Mutations in a minibinder designed against a Bacillaceae arsenate reductase

A tryptophan is the lone aromatic residue in the site considered here on a thioredoxin-type arsenate reductase from Bacillaceae. The rest of this mostly helical surface mixes small hydrophobic side chains with acids and lysines. All structures and effects on binding described below come from computation, and none has been measured.

Target sequence: MTNNLLYFLSPHHNRSVIAEAWAEKSKLANWSFISSSWDGVMRDPLSIKAMQEVNIDLTTKPTQQLNNVLLEKASCIIAIYDFQNDPVPPLPSRFKNKLVQWNIPAPLKTSIDDIEKWAKYQEVCDTIAVNVKDLEGTLNFTY

Starting binder sequence: SLRRLVERFFETPRSRINEAFFRAFGYEIDSPEELRRLIRSFSEEEVLEFLQSFRKFLLESFEER

The two are predicted to dock like this:
């Protein structure tokens, strides 16, 4: 039985679905996880491939947009975006008390070098995993 | 440029998993300067292997009970 919903958001449902997938592997036993976009949907094939290297299949996860029902149900909302370059999450102010923000740039920067582009995708996936792993200490303690 | 990516990844906010990784693999990294010296001592292949070792360590931390 889970009593708590963790709702991951990112502009295009790329970084947020990665966080959802890592959270499903975490030791957060009383939590369920879901993710959405707030600025359209674009699933990045290189992010899918990077996650496949750790045996996580993002293609099984449906795309979805920000949902007010999920915002109300969530015990915690995590917005993942680039604070300088991405649009801010369009959330009503009543959700601020359960909103956490992670400043994680998108891997979609232009690059001449394919190895560097691949490393940027791995970096984003791993940064998200580290943040999700750190949640085990925070969320298990607080809730 | 791969080196810089790896340096930046490990220099940004400290986490328990990063520290556990360094400890498990015998790295004494207490500052960004020490990390840069370590990464600069690697060939490009060693940089990639270092990153992949971290990914494996991270995955294992999710699978352990």
């Amino acid at each position: 039985m889970t009593n708590n919903l963790l709702y991951f958001l990112s502009p295009h449902h790329n970084r947020s679905v990665i966080a959802e997938a890592w959270a499903e592997k975490s030791k957060l036993a009383n939590w369920s996880f879901i993710s959405s976009s707030w600025d359209g949907v674009m699933r990045d094939p290189l992010s899918i491939k990077a996650m496949q290297e750790v045996n996580i299949d993002l293609t099984t996860k449906p795309t979805q947009q920000l949902n007010n029902v999920l915002l109300e149900k969530a015990s915690c909302i995590i917005a993942i975006y680039d604070f300088q370059n991405d649009p801010v999450p369009p959330l009503p102010s009543r959700f601020k008390n359960k909103l956490v923000q992670w400043n994680i740039p998108a891997p979609l920067k232009t690059s001449i070098d394919d190895i560097e582009k691949w490393a940027k995708y791995q970096e984003v996936c791993d940064t998200i995993a580290v943040n999700v792993k750190d949640l085990e200490g925070t969320l298990n303690f607080t809730y | 440029s791969l080196r810089r990516l790896v340096e930046r990844f490990f220099e940004t906010p400290r986490s328990r998993i990063n520290e556990a990784f360094f400890r498990a693999f015998g790295y004494e990294i207490d500052s960004p300067e020490e990390l840069r010296r370590l990464i600069r001592s690697f060939s490009e292949e060693e940089v990639l292997e270092f990153l992949q070792s971290f990914r494996k360590f991270l995955l294992e931390s999710f699978e352990e009970r």

The 65-residue binder meets the target mainly through its first and fourth helices. These lie against the target helix running from Ile115 to Asp134, and the fourth also reaches target Trp22, Lys27 and Val54. Every mutation is in the binder, and each mutant is built on and compared with the best design so far, initially the starting sequence.

The mutant L51M+Q52F+F62L alters the fourth helix. Binder Leu51 grazes target Asp126, Gln52 has no consistent contact, and Phe62 lies against target Trp22, Lys25, Ser26, Ala129, Val132 and Lys133. Predicted binding is reduced, and no reliable pose emerges. Leucine may fill the broad recess beside the tryptophan less well than a ring does, although the other mutations could contribute.

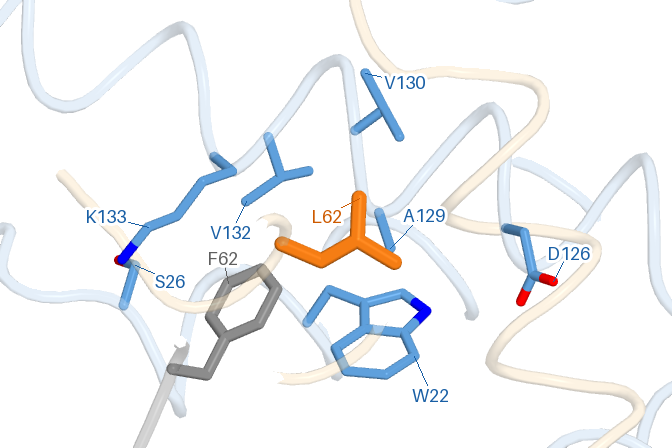
F62L, overlaid on the earlier pose near target Trp22, Ala129, Val132 and Lys133, with the old side chain gray, the new one orange and target residues blue. Throughout, dashed lines are the polar contacts of just the one model drawn; the description keeps to bonds found in a majority of the models.

In R8E+S15T+F54N, binder Arg8 has no steady partner, Ser15 brushes target Val130 and Asp134, and Phe54 rests on target Val130. This mutant is less likely to bind, by the model, and its placement is uncertain. A polar amide is plausibly a poor cover for valine, and the new glutamate adds negative charge near an acidic surface.

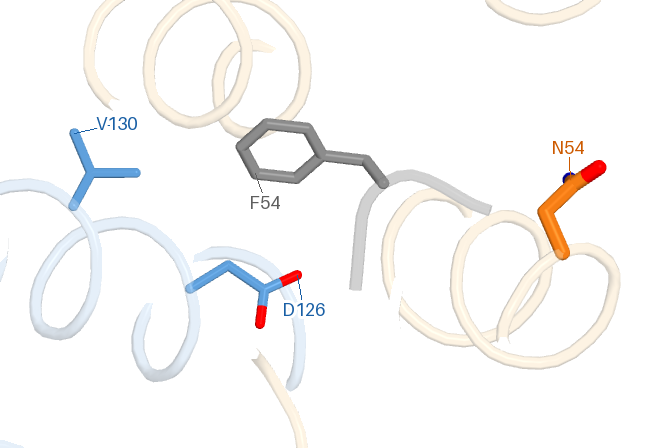
F54N, overlaid on the earlier pose, with target Asp126 and Val130.

L59F enlarges a binder leucine that touches target Trp22 and Val54. The mutation is predicted to be tolerated, with no clear gain, so it is not kept. The pose is too uncertain to say whether the ring reaches the tryptophan.

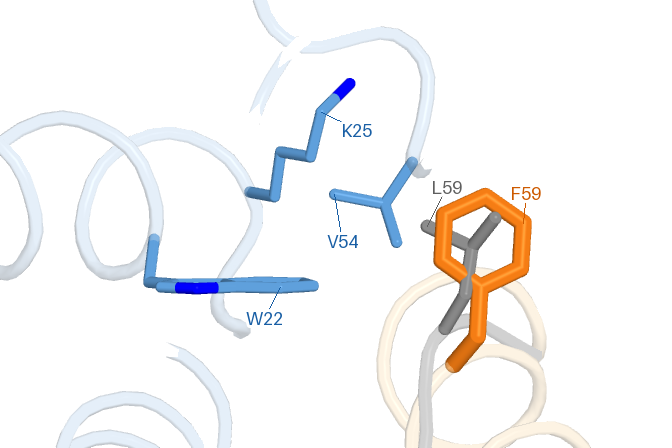
L59F with target Trp22, Lys25 and Val54.

S1P replaces the binder's first residue, which only skims target Glu116. Predicted binding is essentially unchanged, and serine stays. No dependable pose is obtained, but a chain end probably accommodates proline easily.

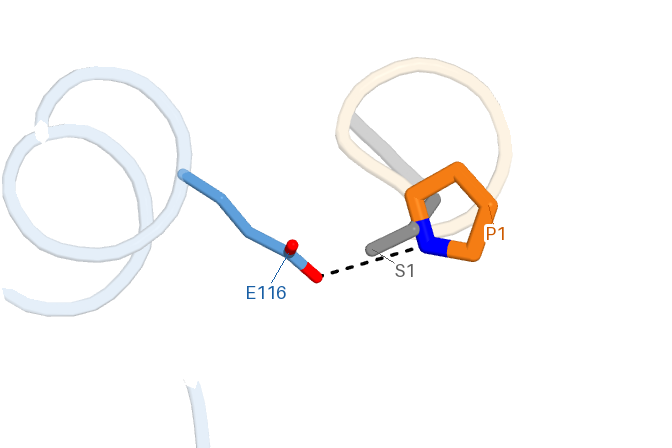
S1P with target Glu116.

R8S+L51P changes binder Arg8, which lacks a regular contact, and Leu51, at the fringe of target Asp126. The pair is predicted to be damaging, and the complex is poorly defined. Proline within a helix removes a backbone hydrogen bond and may distort the segment carrying much of the interface.

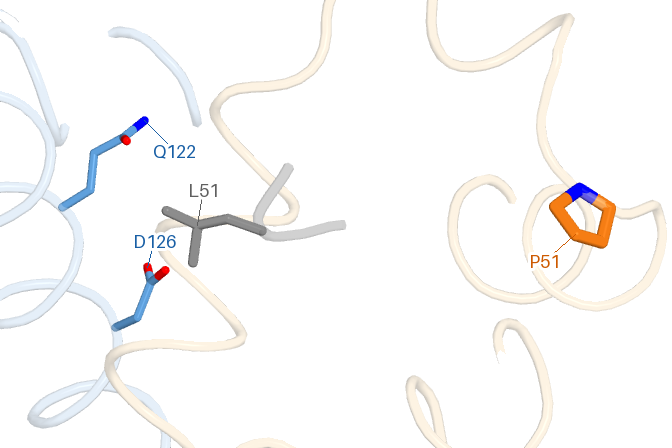
L51P, overlaid on the earlier pose, with target Gln122 and Asp126.

F9D+L58I+F62L alters three contacting residues. Binder Phe9 covers target Glu123, Asp126 and Thr127, Leu58 meets target Asp126, Ala129 and Val130, and Phe62 sits beside target Trp22. The result is a poorer predicted binder with no trustworthy pose. Aspartate would face like charges, isoleucine branches closer to the backbone, and the ring at position 62 is again lost. Any of these could be responsible.

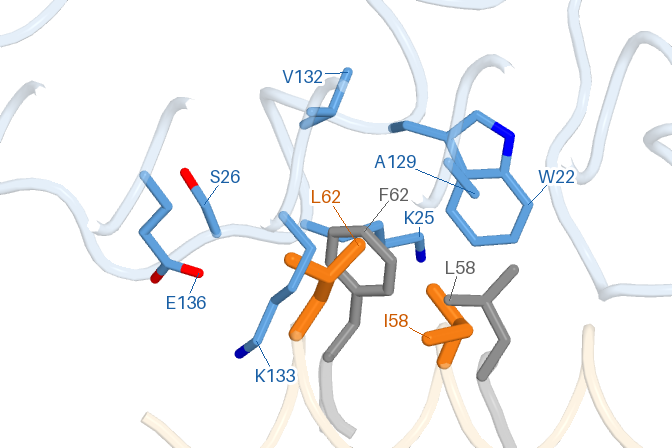
F62L and L58I with target Trp22, Lys25, Ala129, Val132 and Lys133.

S61D+R65K concerns the binder's C-terminal end, where Ser61 forms backbone-mediated hydrogen bonds with target Lys27 and Lys133, and Arg65 lightly touches target Lys27. The model finds this mutant less likely to bind and cannot place it firmly. An acid near lysines might seem suitable, but aspartate is a weak helix former and may unsettle the last turn.

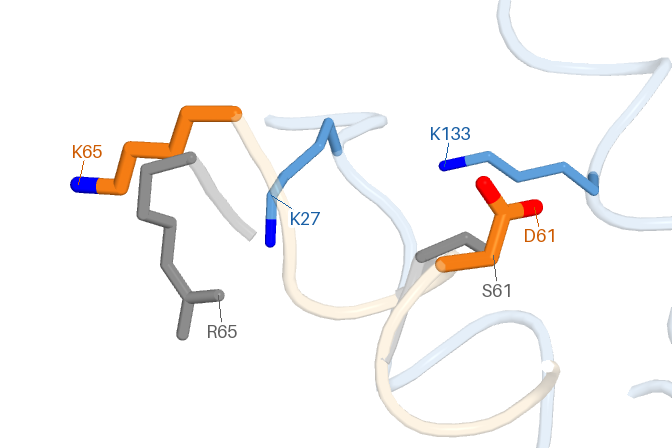
S61D and R65K with target Lys27 and Lys133.

F9L+V47A+L59A makes three binder side chains smaller. Phe9 lies on target Glu123, Asp126 and Thr127, Val47 has no lasting contact, and Leu59 touches target Trp22 and Val54. Predicted binding is improved, and this mutant becomes the best design so far. Leu9 keeps the same partners, Ala47 remains out of contact, and Ala59 retains only target Val54. Elsewhere, binder Leu2 now meets target Glu116 and binder Leu48 meets target Ile115. Less bulk may let the helices settle against that end of the site, though no single mutation can be credited.

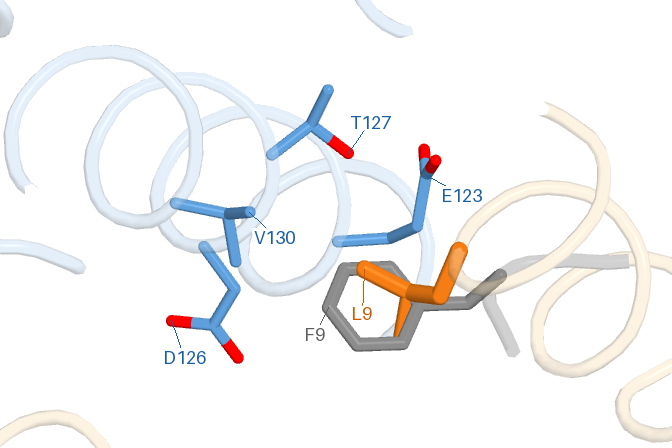
F9L with target Glu123, Asp126, Thr127 and Val130.

In E7I+R14L+I17V, binder Glu7 has no steady partner, Arg14 grazes target Thr127, Val130, Asn131 and Asp134, and Ile17 presses on target Val130. The combination is predicted to be harmful and leaves the pose unresolved. Shortening residue 17 may weaken the cover over the target valine, but the three effects cannot be separated.

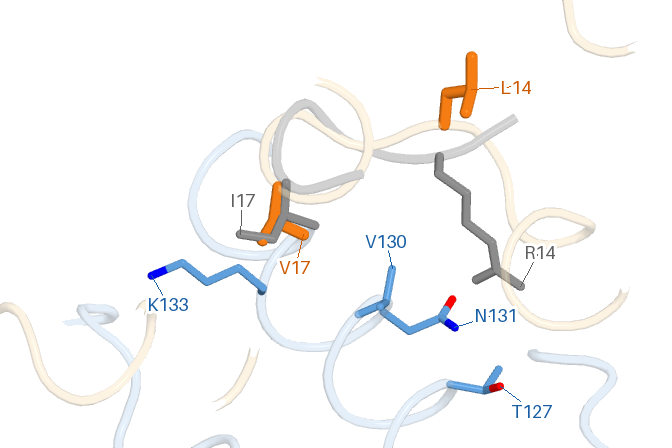
I17V and R14L with target Thr127, Val130, Asn131 and Lys133.

L2R+L48E+A59I replaces the binder residues touching target Glu116, Ile115 and Val54, respectively. Predicted binding is reduced, with no convincing arrangement of the chains. Arginine could in principle pair with target Glu116, but glutamate is a poor partner for isoleucine, and both newly gained leucine contacts are put at risk.

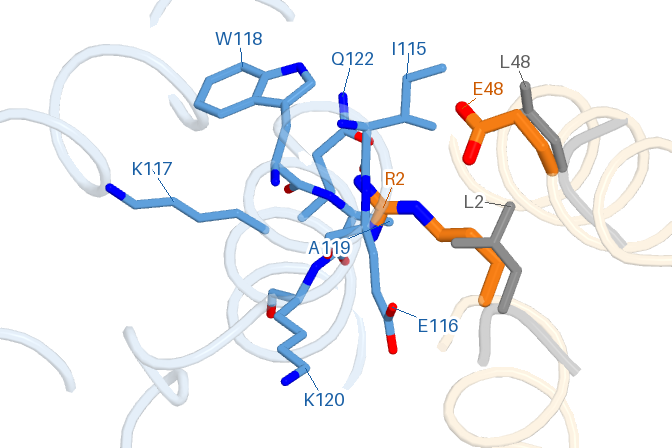
L2R and L48E, overlaid on the earlier pose, with target Ile115, Glu116, Ala119 and Lys120.

L5I+L51F+R65N changes binder Leu5, which sits on target Ala119, Lys120 and Glu123, along with Leu51 and Arg65, which skim target Ala119 and the Lys25 and Lys27 pair, respectively. The mutant is a poorer predicted binder, and its pose is doubtful. The target's small alanine lets a helix approach closely, so altered branching or an added ring may crowd this spot.

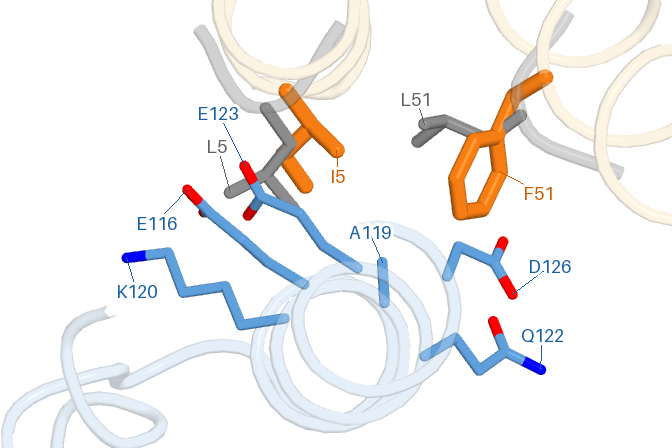
L5I and L51F with target Ala119, Lys120, Gln122 and Glu123.

S15Y+A59S replaces binder Ser15, now against target Asp134, and Ala59, against target Val54. The model rates this mutant much less likely to bind and offers no secure pose. Tyrosine may be too large for the loop position, while serine puts a hydroxyl against a nonpolar partner.

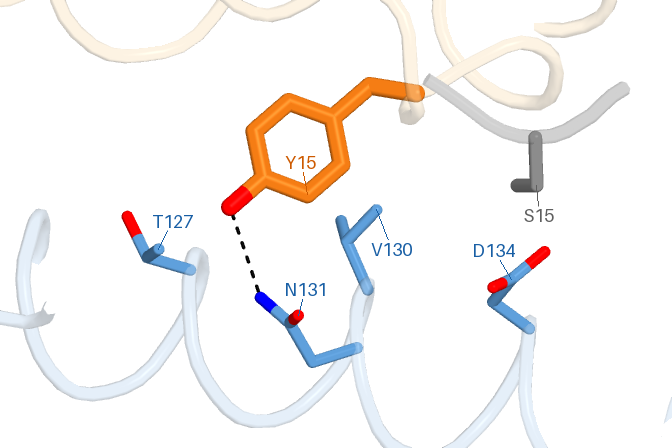
S15Y with target Thr127, Val130, Asn131 and Asp134.

In S61N+F62I+R65K, binder Ser61 has a backbone-mediated hydrogen bond with target Lys133, Phe62 fills the recess at target Trp22, and Arg65 brushes target Lys25 and Lys27. Predicted binding is sharply reduced, and the docking is unreliable. As with leucine earlier, an aliphatic residue at position 62 probably cannot replace the flat ring, though that exchange is never made alone.

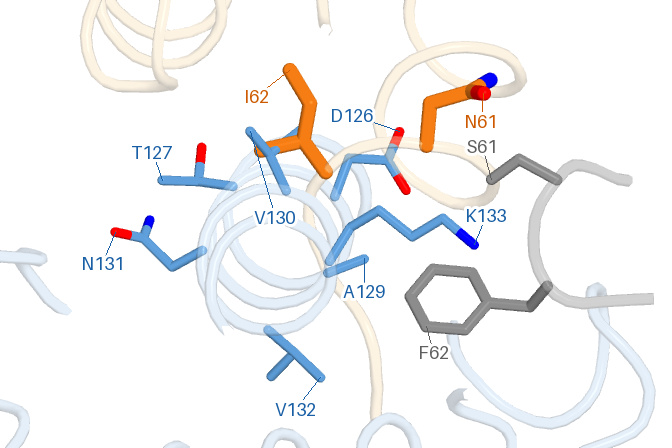
F62I and S61N, overlaid on the earlier pose, with target Ala129, Val130, Val132 and Lys133.

L48Y exchanges the binder leucine on target Ile115 for tyrosine. The mutation is predicted to be advantageous and is carried forward. Tyr48 keeps the contact, and binder Gln52, one turn along, gains a hydrogen bond to target Gln122. The ring probably offers the isoleucine a broader surface and may shift the helix enough for the glutamines to pair.

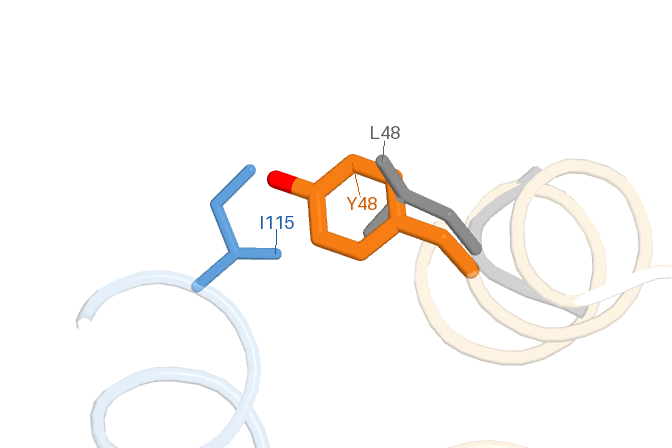
L48Y with target Ile115.

L58K introduces a charge where binder Leu58 contacts target Asp126, Ala129 and Val130. This single mutation is predicted to be highly damaging, and no credible pose remains. Despite the nearby aspartate, the position appears to need hydrophobic packing, since lysine would bring its charge against the alanine and valine.

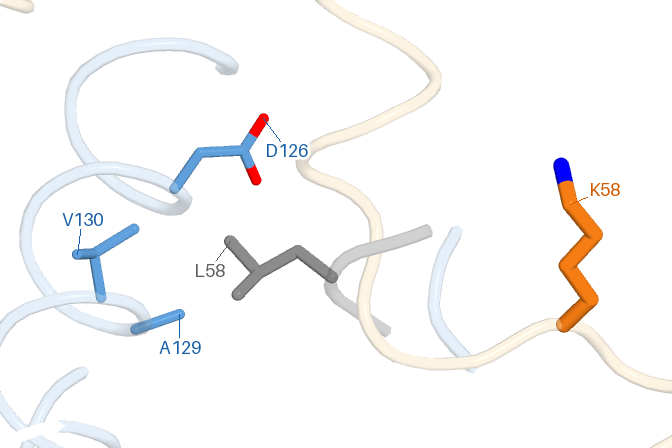
L58K, overlaid on the earlier pose, with target Asp126, Ala129 and Val130.

L51V+F54Y+E64R alters binder Leu51, now without steady contact, Phe54, on target Val130, and Glu64, at the edge of target Lys27. It is a far poorer predicted binder, with an undetermined pose. Valine is less suited to a helix, tyrosine adds a hydroxyl near a nonpolar contact, and arginine could repel the target lysine.

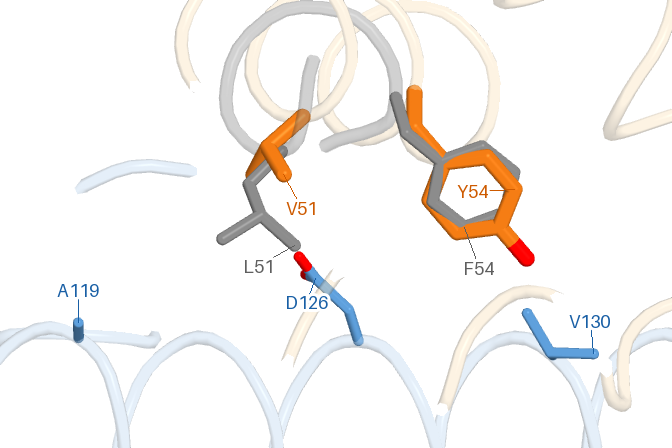
F54Y and L51V with target Ala119, Asp126 and Val130.

F54Y alone tests the binder ring that rests on target Val130. Predicted binding is reduced, though less than in the triple mutant. Tyr54 still lies on the valine, so the contacts do not explain the loss. Its hydroxyl may be partly buried without a partner, and the other two mutations probably added to the previous decline.

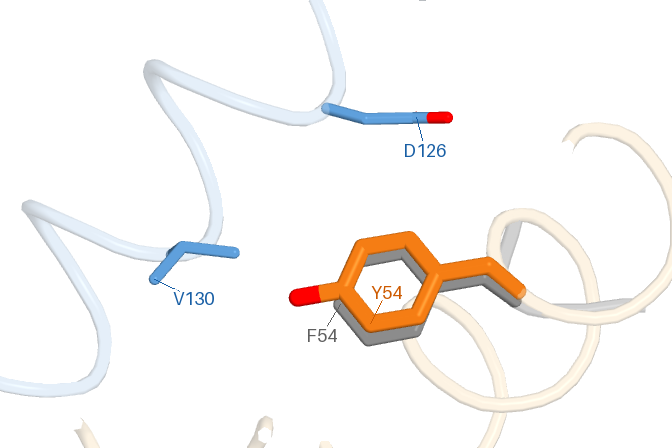
F54Y with target Asp126 and Val130.

L5Q+Y48L replaces binder Leu5, on target Ala119 and Lys120, and returns Tyr48, on target Ile115, to leucine. The pair is predicted to be very harmful, and the model settles on no clear pose. The reversion gives up an earlier gain, and the size of the drop suggests that polar glutamine also suits position 5 poorly.

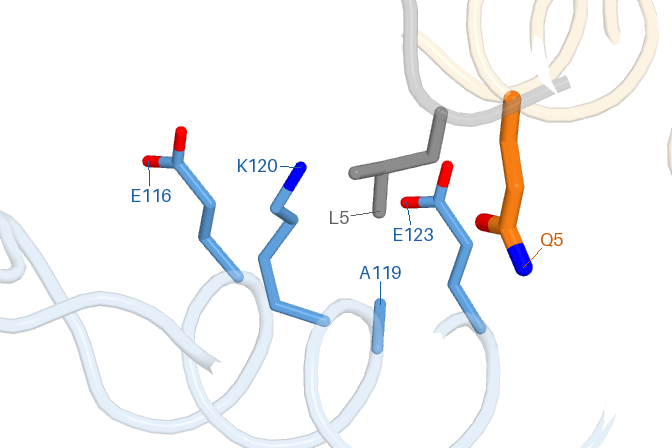
L5Q with target Glu116, Ala119, Lys120 and Glu123.

R14L+F22L changes binder Arg14, which only grazes target Asp134, and binder Phe22, a second-helix residue with no steady target contact. Predicted binding is greatly improved, and both mutations are kept. Neither leucine consistently touches the target, so direct contacts do not explain the gain, which may arise from packing within the binder. R14L also appeared in a poorer mutant with E7I and I17V, and neither mutation here is tested alone.

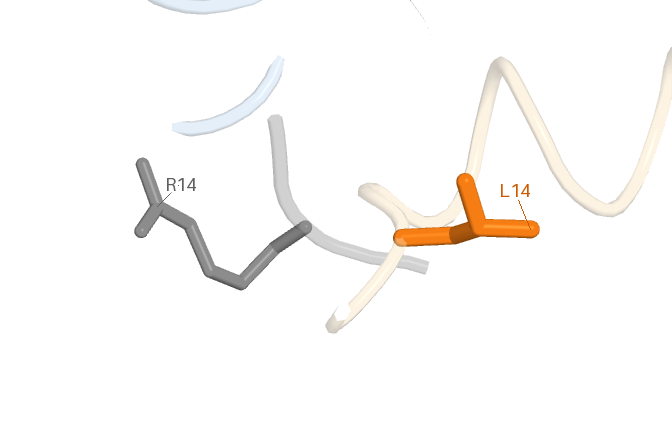
R14L, with the previous binder overlaid on the new pose and no target residue near enough to be drawn.

The best design overall carries F9L+R14L+F22L+V47A+L48Y+L59A. It is a far better predicted binder than the starting design, and its interface is modelled with confidence.

Final binder sequence: SLRRLVERLFETPLSRINEAFLRAFGYEIDSPEELRRLIRSFSEEEAYEFLQSFRKFLAESFEER

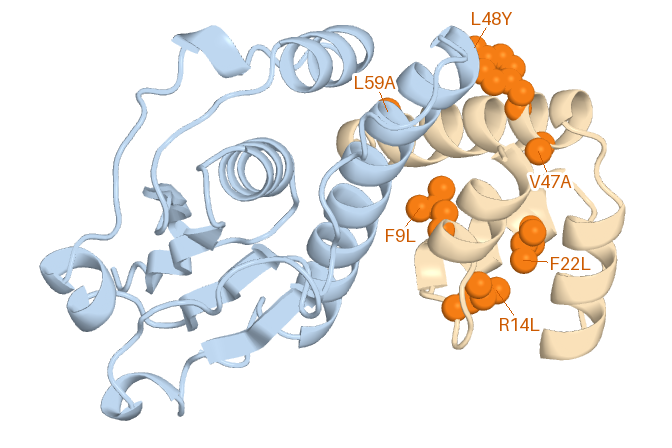
The final complex, with the target pale blue, the binder pale orange and the side chains that differ from the start as orange spheres.

Against this target, the predictions favor a hydrophobic strip along the binder's fourth helix. Phe62 occupies the recess formed by target Trp22, Ala129, Val132 and their neighbors, while Leu58, Phe54 and Ile17 surround target Val130. Tyrosine is preferred to leucine at binder position 48, over target Ile115, and alanine suffices at position 59, against target Val54. On the first helix, the favored design has leucines at positions 2, 5 and 9, spanning target Glu116 to Thr127.

Polar contacts border this strip in the final model. Binder Arg55 forms salt bridges with target Glu53 and Asp126 and a hydrogen bond to the backbone of target Ala50. Binder Arg8 pairs with target Glu123, binder Gln52 with target Gln122, and binder Ser15 with target Asp134, while backbone-mediated hydrogen bonds link binder Ser1 and Ser61 to target Glu116 and Lys133. The individual value of these contacts is not established.

The predictions argue most directly against lysine at binder position 58 and tyrosine at 54. With less certainty, because the mutations came in groups, they disfavor losing the ring at 62, polar residues at 5, acids at 9 or 48, bulk at 15 and proline within the fourth helix. Positions that scarcely touch the target also deserve attention, since the largest predicted gain comes from a pair of them.